# Fitting a minibinder to a bacterial cyclic nucleotide-binding domain protein

Our target is a bacterial protein containing a cyclic nucleotide-binding domain: MNPSPQAPSLAAFLCTMGLDAALSEALCQRLPRLTLRAGQALLAQGAMQESAFYIEAGIARACHYTRDGQERCKEFYFEGELCLLYNSWLTGSPARYQLEALTELQVVRVPIALLDEPVWQPVCMALLRQQLGYKERKEAFLLLHSPEERYRELCHTFPHWPARLTQVQLANYIGISPVTLSRIRRRINTG

We start from this 65-residue minibinder: MMTPEEKNKELFKELKEILKQLFKLWDDIEINGDLDPESLQEFRKLLKQAWNILDQLEEDQKKAK

The two are predicted to dock like this:
Amino acid sequence: MNPSPQAPSLAAFLCTMGLDAALSEALCQRLPRLTLRAGQALLAQGAMQESAFYIEAGIARACHYTRDGQERCKEFYFEGELCLLYNSWLTGSPARYQLEALTELQVVRVPIALLDEPVWQPVCMALLRQQLGYKERKEAFLLLHSPEERYRELCHTFPHWPARLTQVQLANYIGISPVTLSRIRRRINTG
Amino acid sequence: MMTPEEKNKELFKELKEILKQLFKLWDDIEINGDLDPESLQEFRKLLKQAWNILDQLEEDQKKAK
Repeated sequence: MNPSPQAPSLAAFLCTMGLDAALSEALCQRLPRLTLRAGQALLAQGAMQESAFYIEAGIARACHYTRDGQERCKEFYFEGELCLLYNSWLTGSPARYQLEALTELQVVRVPIALLDEPVWQPVCMALLRQQLGYKERKEAFLLLHSPEERYRELCHTFPHWPARLTQVQLANYIGISPVTLSRIRRRINTG
Repeated sequence: MMTPEEKNKELFKELKEILKQLFKLWDDIEINGDLDPESLQEFRKLLKQAWNILDQLEEDQKKAK
């Protein structure tokens, strides 16, 4: 059994990102908390994004649902992460992905408009820098690597994901079938 | 001639405009599977532009202490 990493409070998270410590603490005392059951949406595909969500417990995911009803999983969000759709935030456009609880989820709701306030600029810069690095890595991950290389890279970058996510969820993220992933995992483990 | 504060504000505004294009393009690539060379080239161009501005903003922040 792999222990879950200890997540900082939202106040500590914001302070680390560059918000004043006293302001961080005061804000977090007044922000609402939500508990969601698995499958419940934080943000429906097509809806306007009004909040980000800081994850205190559980796992959330971002998925695109095609016209045929197929799901394409984009991202997983774990404890200590701020969950939001950056395209929707920056452009003001409707959500292209649904944000939903994968497990029972406990979050702090953070109004998205706070990211545009001048005092939040260091937080905004830190978040954008992290996202830019992530997108750069994801391009290389999705477009240039074989399925086995994708799985190895996933395990390297996110060593806790294989213990926290199902084989179907991992396969969906990598862009392969669960059968293909099962074969890869068996090959790697039979060394 | 711009003050340092005015430069920083303009750079941050420019960064946001580039990131709007970058994240929209990436969502299109990811959702539609648009792997054509033209889309990938544009993505890499936007990435480079975004990093350049981020580096300038970080450098200016070091000067301000």

The site is mostly helical. The target offers greasy side chains at Met125, Leu128 and Leu132, charged ones at Lys135, Lys138 and Glu139, and a polar patch around Lys74, Asn87, Arg96 and Tyr97. The binder lays two helices across this surface.

All structures and binding effects here are computed, and would need confirming by experiment. Each variant carries two substitutions in the binder and is compared with the baseline, our best design so far.

## The first helix and its polar contacts

We begin with lysine 16 to asparagine and aspartate 28 to glutamate. The lysine forms a salt bridge with the target's Asp116, and the aspartate forms one with Arg96. The predicted effect on binding: probable impairment. Glutamate keeps its bridge, but asparagine loses Asp116 and only grazes Leu90. Either the missing charge pair or the longer acid could be responsible.

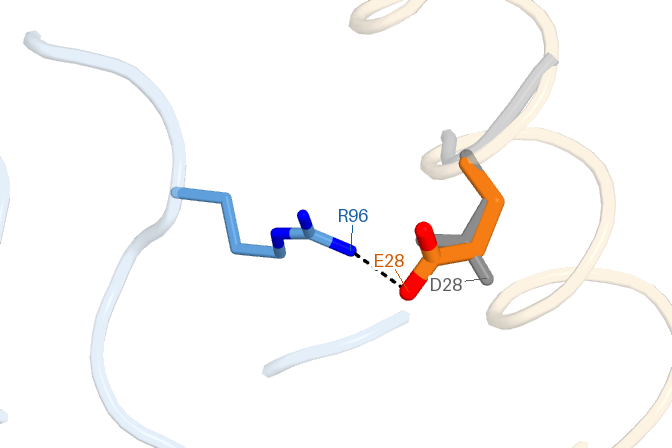
Aspartate 28 to glutamate beside Arg96, with the old side chain gray, the new one orange and the target blue. The close-ups each come from a single predicted structure, whose polar contacts are dashed; the discussion ignores those that don't recur across predictions.

Now take asparagine 8 to glutamine and aspartate 27 to threonine. The asparagine brushes the target's Gln121, while the aspartate pairs with Lys74, hydrogen-bonds to Asn87 and lies against Arg96 and Tyr97. By the model's reckoning, this variant is a weaker binder than the baseline. Glutamine finds no lasting partner. Threonine stays against Arg96 and Tyr97 but gives up both polar bonds, which is plausibly the greater cost.

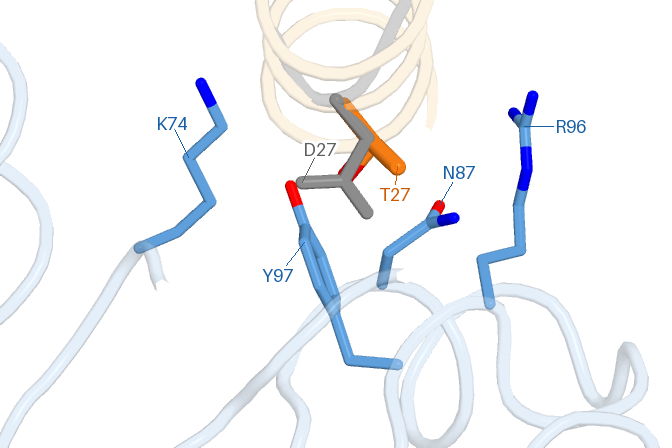
Aspartate 27 to threonine, with the target's Lys74, Asn87, Arg96 and Tyr97.

Next come leucine 15 to tyrosine and glutamate 30 to glutamine. The leucine just reaches the target's Met125. The glutamate rests against Lys74, hydrogen-bonds to Tyr97 and pairs with Lys138, though it sits near the like-charged Glu75. This variant is predicted to be a weaker binder of the target. Tyrosine gains contact with Leu128 and Leu132, but glutamine merely skims Lys74 and Tyr97. The acid's bonds seem worth more than the added packing.

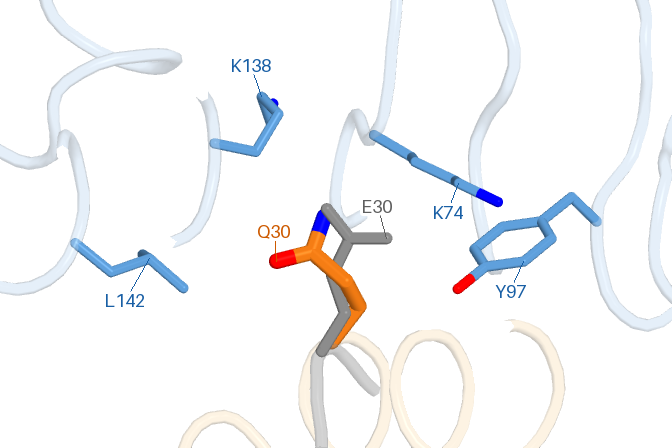
Glutamate 30 to glutamine, with the target's Lys74, Tyr97 and Lys138.

We return to the residues that bridge to the target's Asp116 and Arg96, with lysine 16 to glutamine and aspartate 28 to glutamate. The pair is expected to weaken binding. Glutamine has no stable contact, while glutamate holds Arg96 and the binder's Asp55 picks up Arg129. Because this variant shares glutamate 28 with the earlier one, we still cannot separate the two positions.

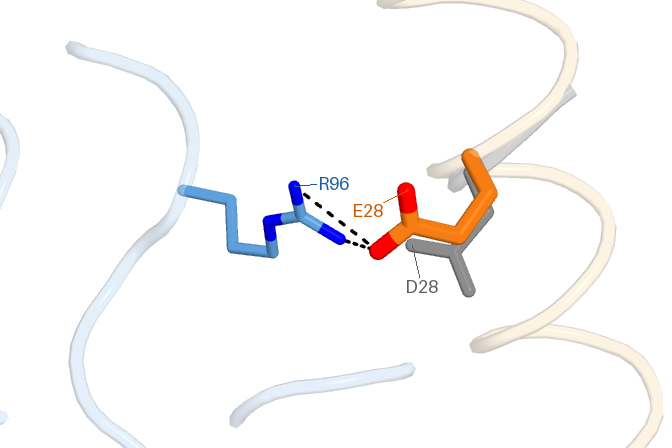
Aspartate 28 to glutamate, next to the target's Arg96.

## The hydrophobic stretch and the aromatic side chains

Consider phenylalanine 12 to tyrosine and lysine 16 to leucine. The phenylalanine sits against the target's Gln121, Cys124 and Met125, and the lysine pairs with Asp116. Our model estimates that these substitutions boost binding, so both enter the baseline. Tyrosine keeps Gln121 and Met125, leucine lightly meets Leu90 and Leu128, and the binder's Leu22 reaches Leu132. The Asp116 bridge is evidently dispensable here. Leucine may suit its greasy neighbors and stabilize the helix, although neither substitution is tested alone.

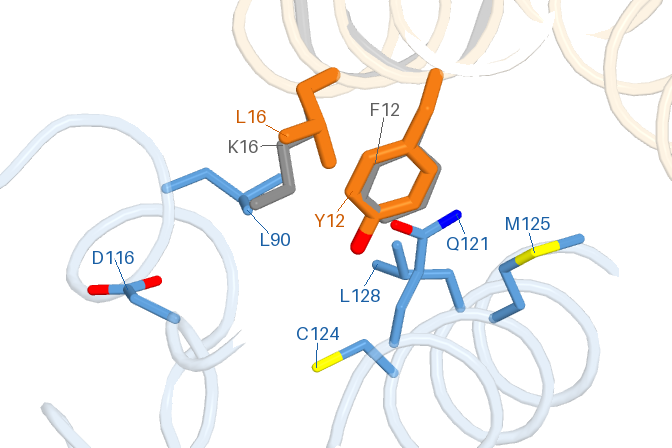
Phenylalanine 12 to tyrosine and lysine 16 to leucine, with the target's Leu90, Asp116, Gln121, Cys124, Met125 and Leu128.

From this new baseline we try tyrosine 12 to glutamate and phenylalanine 43 to leucine. The first ring covers the target's Gln121 and Met125, and the second lies along Lys135 and Glu139. With these engineered in, the target is predicted to find the binder a far looser partner. Glutamate hardly reaches Gln121, and leucine keeps only Glu139. Removing both rings probably leaves too much surface uncovered, and an acid is a poor match for methionine.

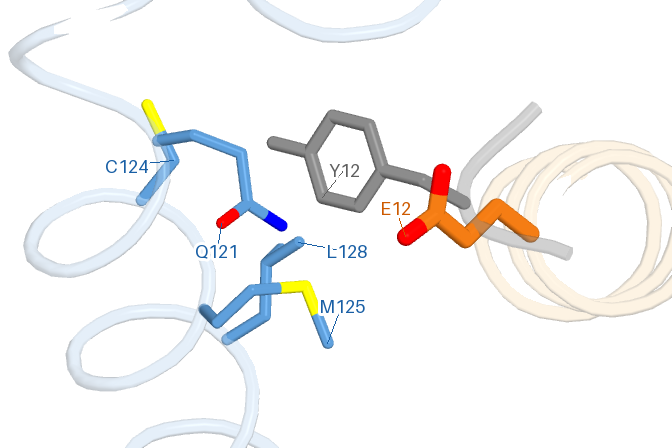
Tyrosine 12 to glutamate, with the target's Gln121, Cys124, Met125 and Leu128.

Now we look at phenylalanine 23 to tyrosine and leucine 40 to isoleucine. The phenylalanine nestles among the target's Tyr86, Asn87, Leu90, Gln131 and Lys135, and the leucine touches Glu139. The modelled verdict: probable impairment. Both keep those neighbors, and tyrosine adds hydrogen bonds to the backbone at Leu128 and Leu132. The contacts do not explain the loss, though burying a hydroxyl may cost more than its bonds repay.

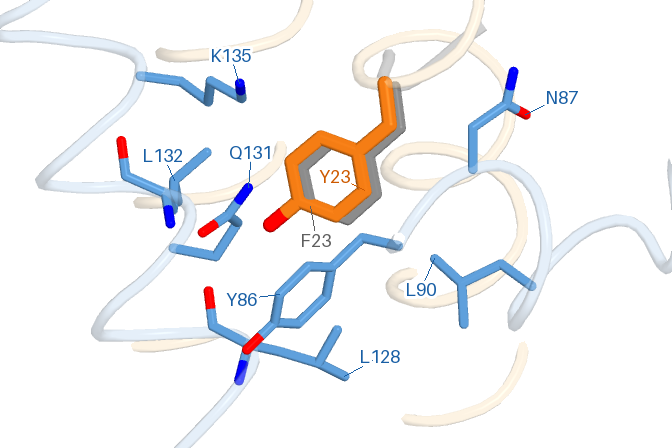
Phenylalanine 23 to tyrosine among the target's Tyr86, Asn87, Leu90, Leu128, Gln131, Leu132 and Lys135.

## Around Glu139 and Arg96

On the second helix, we make leucine 40 to phenylalanine and arginine 44 to lysine. Both original residues touch the target's Glu139, the arginine through a salt bridge. By the model's reckoning, the variant binds more weakly than the baseline. Both replacements still touch Glu139, but the bridge is gone. Lysine has the same charge, so arginine's reach and broad tip may be what counts.

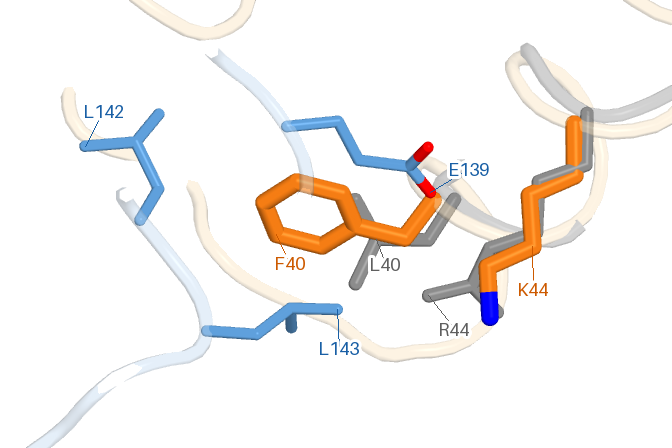
Leucine 40 to phenylalanine and arginine 44 to lysine, with the target's Glu139, Leu142 and Leu143.

The next variant combines aspartate 27 to glutamate with arginine 44 to leucine. In this baseline the aspartate hydrogen-bonds to the target's Asn87 and lies against Arg96 and Tyr97, while the arginine pairs with Glu139. We get a weaker predicted binder. Glutamate keeps its contacts and adds a bridge to Arg96, but leucine loses hold of the target, and the binder's Trp26 slips from Lys138 and Glu139. Losing the arginine is again a likely contributor.

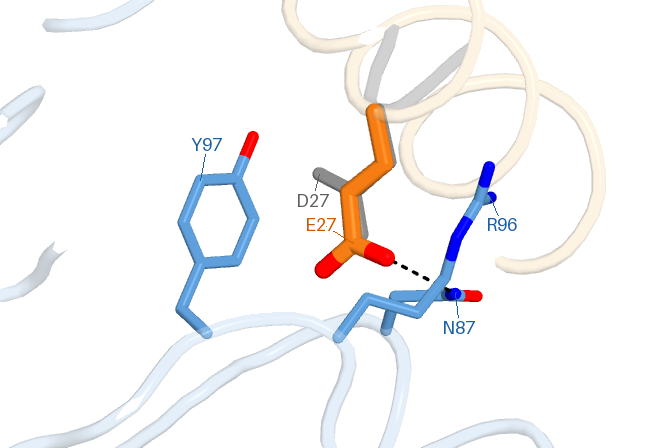
Aspartate 27 to glutamate, with the target's Asn87, Arg96 and Tyr97.

Then we have lysine 24 to tyrosine and glutamate 30 to tyrosine. The lysine skirts the target's Asn87 and Arg96, while the glutamate bonds to Tyr97, Lys138 and, through a backbone hydrogen bond, Lys74. These substitutions are expected to weaken binding sharply. Position 24 remains peripheral. Tyrosine 30 touches Lys74 and makes a backbone bond with Arg72, but drops Tyr97 and Lys138. A ring apparently cannot replace that acid.

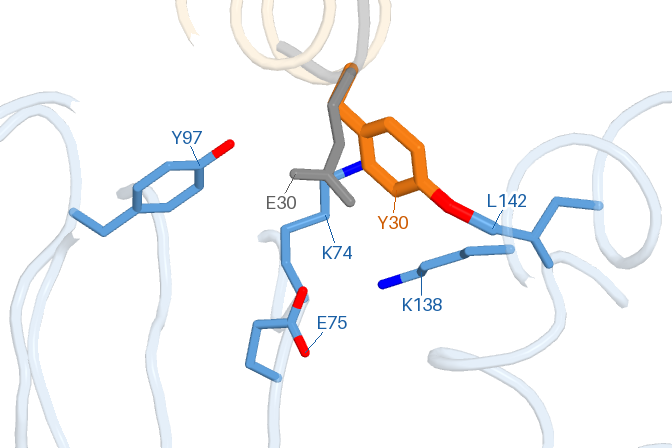
Glutamate 30 to tyrosine, with the target's Lys74, Glu75, Tyr97 and Lys138.

What about aspartate 27 to asparagine and aspartate 28 to serine? The first acid bonds to the target's Asn87 beside Arg96 and Tyr97, and the second pairs with Arg96. Our model estimates that binding is greatly diminished. Asparagine retains only the Asn87 bond, and serine offers Arg96 a hydrogen bond in place of a salt bridge. This positive patch probably needs negative charge opposite it.

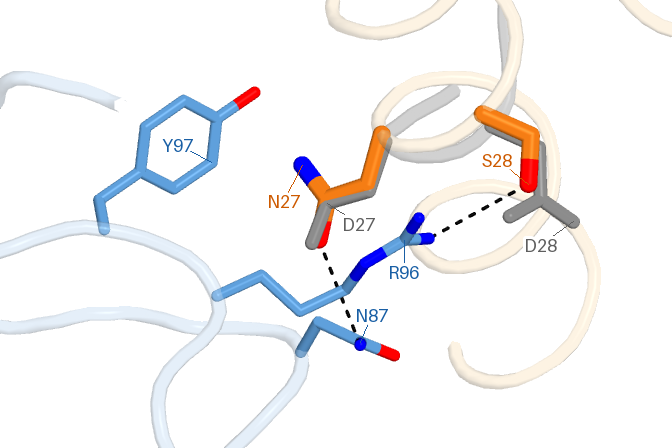
Aspartate 27 to asparagine and aspartate 28 to serine, with the target's Asn87, Arg96 and Tyr97.

Just beyond lie glutamate 30 to aspartate and isoleucine 31 to serine. The glutamate links the target's Lys74, Tyr97 and Lys138, and the isoleucine fits against His64, Arg96 and Tyr97. In the model, the target finds this a looser partner. Aspartate pairs with Lys74 but misses Tyr97 and Lys138, while serine makes only glancing contact. Both side chains look too short for the job.

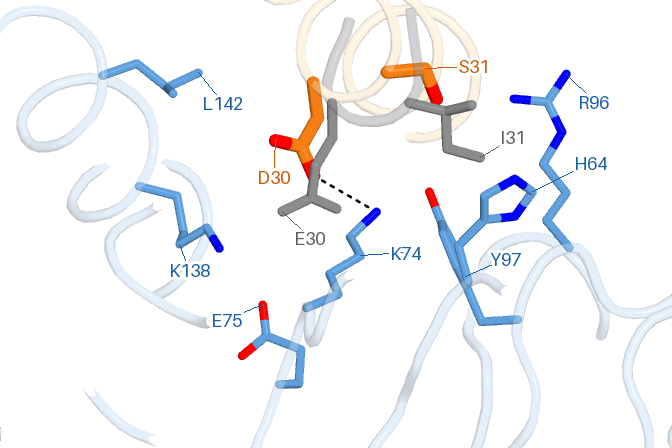
Glutamate 30 to aspartate and isoleucine 31 to serine, with the target's His64, Lys74, Arg96, Tyr97 and Lys138.

## The middle of the first helix and its flanks

Here we pair lysine 20 to proline with aspartate 27 to serine. The lysine lies across the target's Leu90 and Thr91, and the aspartate bonds to Asn87. The computed effect: probable impairment, and a large one. Proline keeps the lysine's neighbors, while serine trades Asn87 for a hydrogen bond to Arg96. Proline tends to disrupt helices and serine removes a charge, so both may contribute.

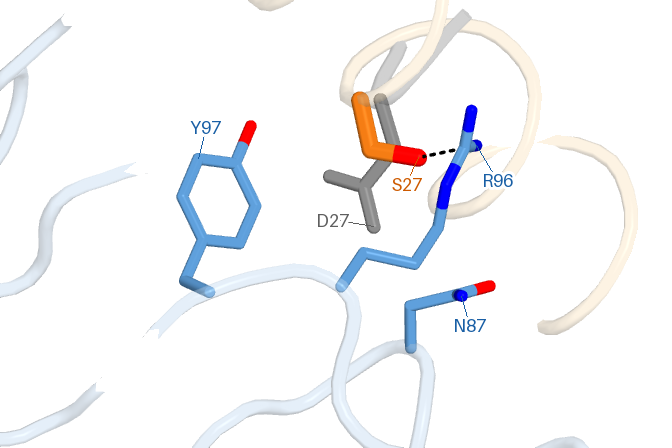
Aspartate 27 to serine, with the target's Asn87, Arg96 and Tyr97.

Now we combine phenylalanine 23 to tyrosine, in the pocket by the target's Tyr86 and Leu90, with aspartate 28 to glutamate, at the Arg96 bridge. By the model's reckoning, this is a much weaker binder than the baseline. Tyrosine again bonds to the backbone at Leu128 and Leu132, but this time glutamate scarcely reaches Arg96. The lost bridge may compound a cost from the hydroxyl.

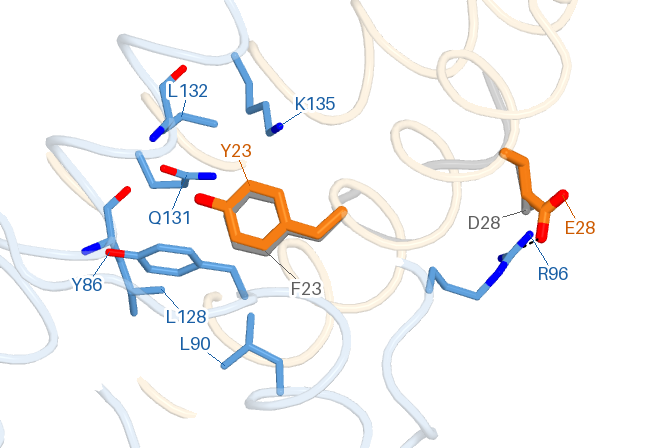
Phenylalanine 23 to tyrosine and aspartate 28 to glutamate, with the target's Tyr86, Leu90, Arg96, Leu128 and Leu132.

We also try phenylalanine 23 to tyrosine, in the same pocket, with glutamate 58 to aspartate, where the glutamate pairs with the target's Arg129. The variant is a weaker binder in our predictions. That bridge survives and tyrosine makes its backbone bonds, but the binder's Asp27 sits less snugly against Asn87, and Glu30 loses its backbone bond with Lys74. With tyrosine 23 faring poorly beside three different partners, we can reasonably suspect the hydroxyl.

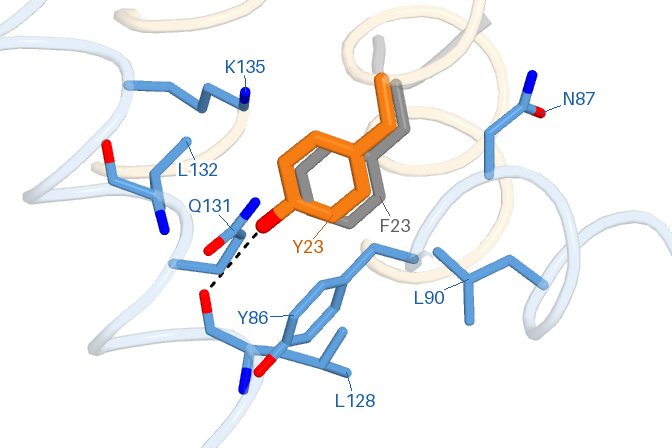
Phenylalanine 23 to tyrosine, with the target's Tyr86, Asn87, Leu90, Leu128, Leu132 and Lys135.

Take leucine 19 to serine and leucine 40 to histidine. The first leucine rests against the target's Leu128 and the second against Glu139. The pair is expected to improve binding, and both join the baseline. Histidine hydrogen-bonds to Glu139 and reaches Leu143. Serine only brushes Leu90 and Leu128, but the binder's Leu15 now meets Leu128, and its Asn8 bonds to Gln121. A polar ring plausibly suits Glu139 better than leucine does, though we cannot divide the credit.

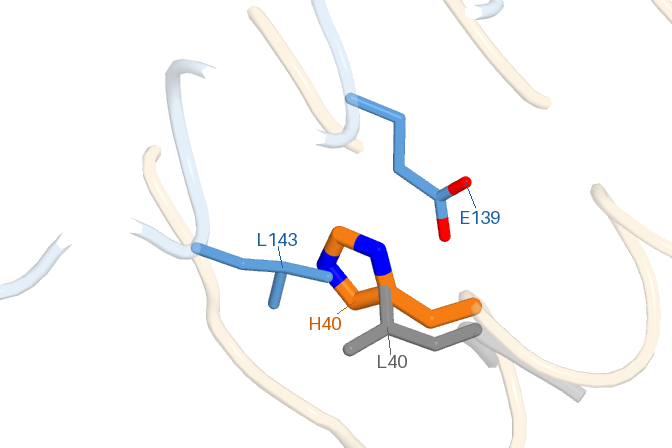
Leucine 40 to histidine, with the target's Glu139 and Leu143.

## What this target wants

Our best design carries Tyr12, Leu16, Ser19 and His40. It has a confidently modelled interface and is predicted to bind far better than the starting design: MMTPEEKNKELYKELLEISKQLFKLWDDIEINGDLDPESHQEFRKLLKQAWNILDQLEEDQKKAK

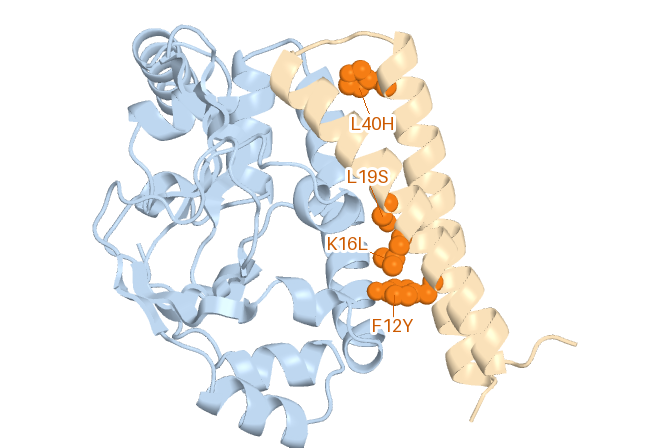
The final complex, with the target pale blue, the binder pale orange and the side chains that differ from the start as orange spheres.

The predictions favor aromatic rings at binder positions 12 and 43, and phenylalanine in the pocket at 23. Binder residues Trp26, Leu47, Trp51 and Leu54 supply further packing, though they were never varied. Leucine at 16 and serine at 19 are accommodated, each alongside another substitution.

Across the target's polar patch, the predictions favor aspartates at binder positions 27 and 28, glutamate's full length at 30, and a bulky hydrophobic residue at 31. Facing the target's Glu139, they favor hydrogen-bond donors: arginine at 44 and histidine at 40.

They argue against neutralizing those acids, stripping out the rings, adding a hydroxyl at 23 or placing proline within the first helix. Since all substitutions came in pairs, each single-position preference remains an inference.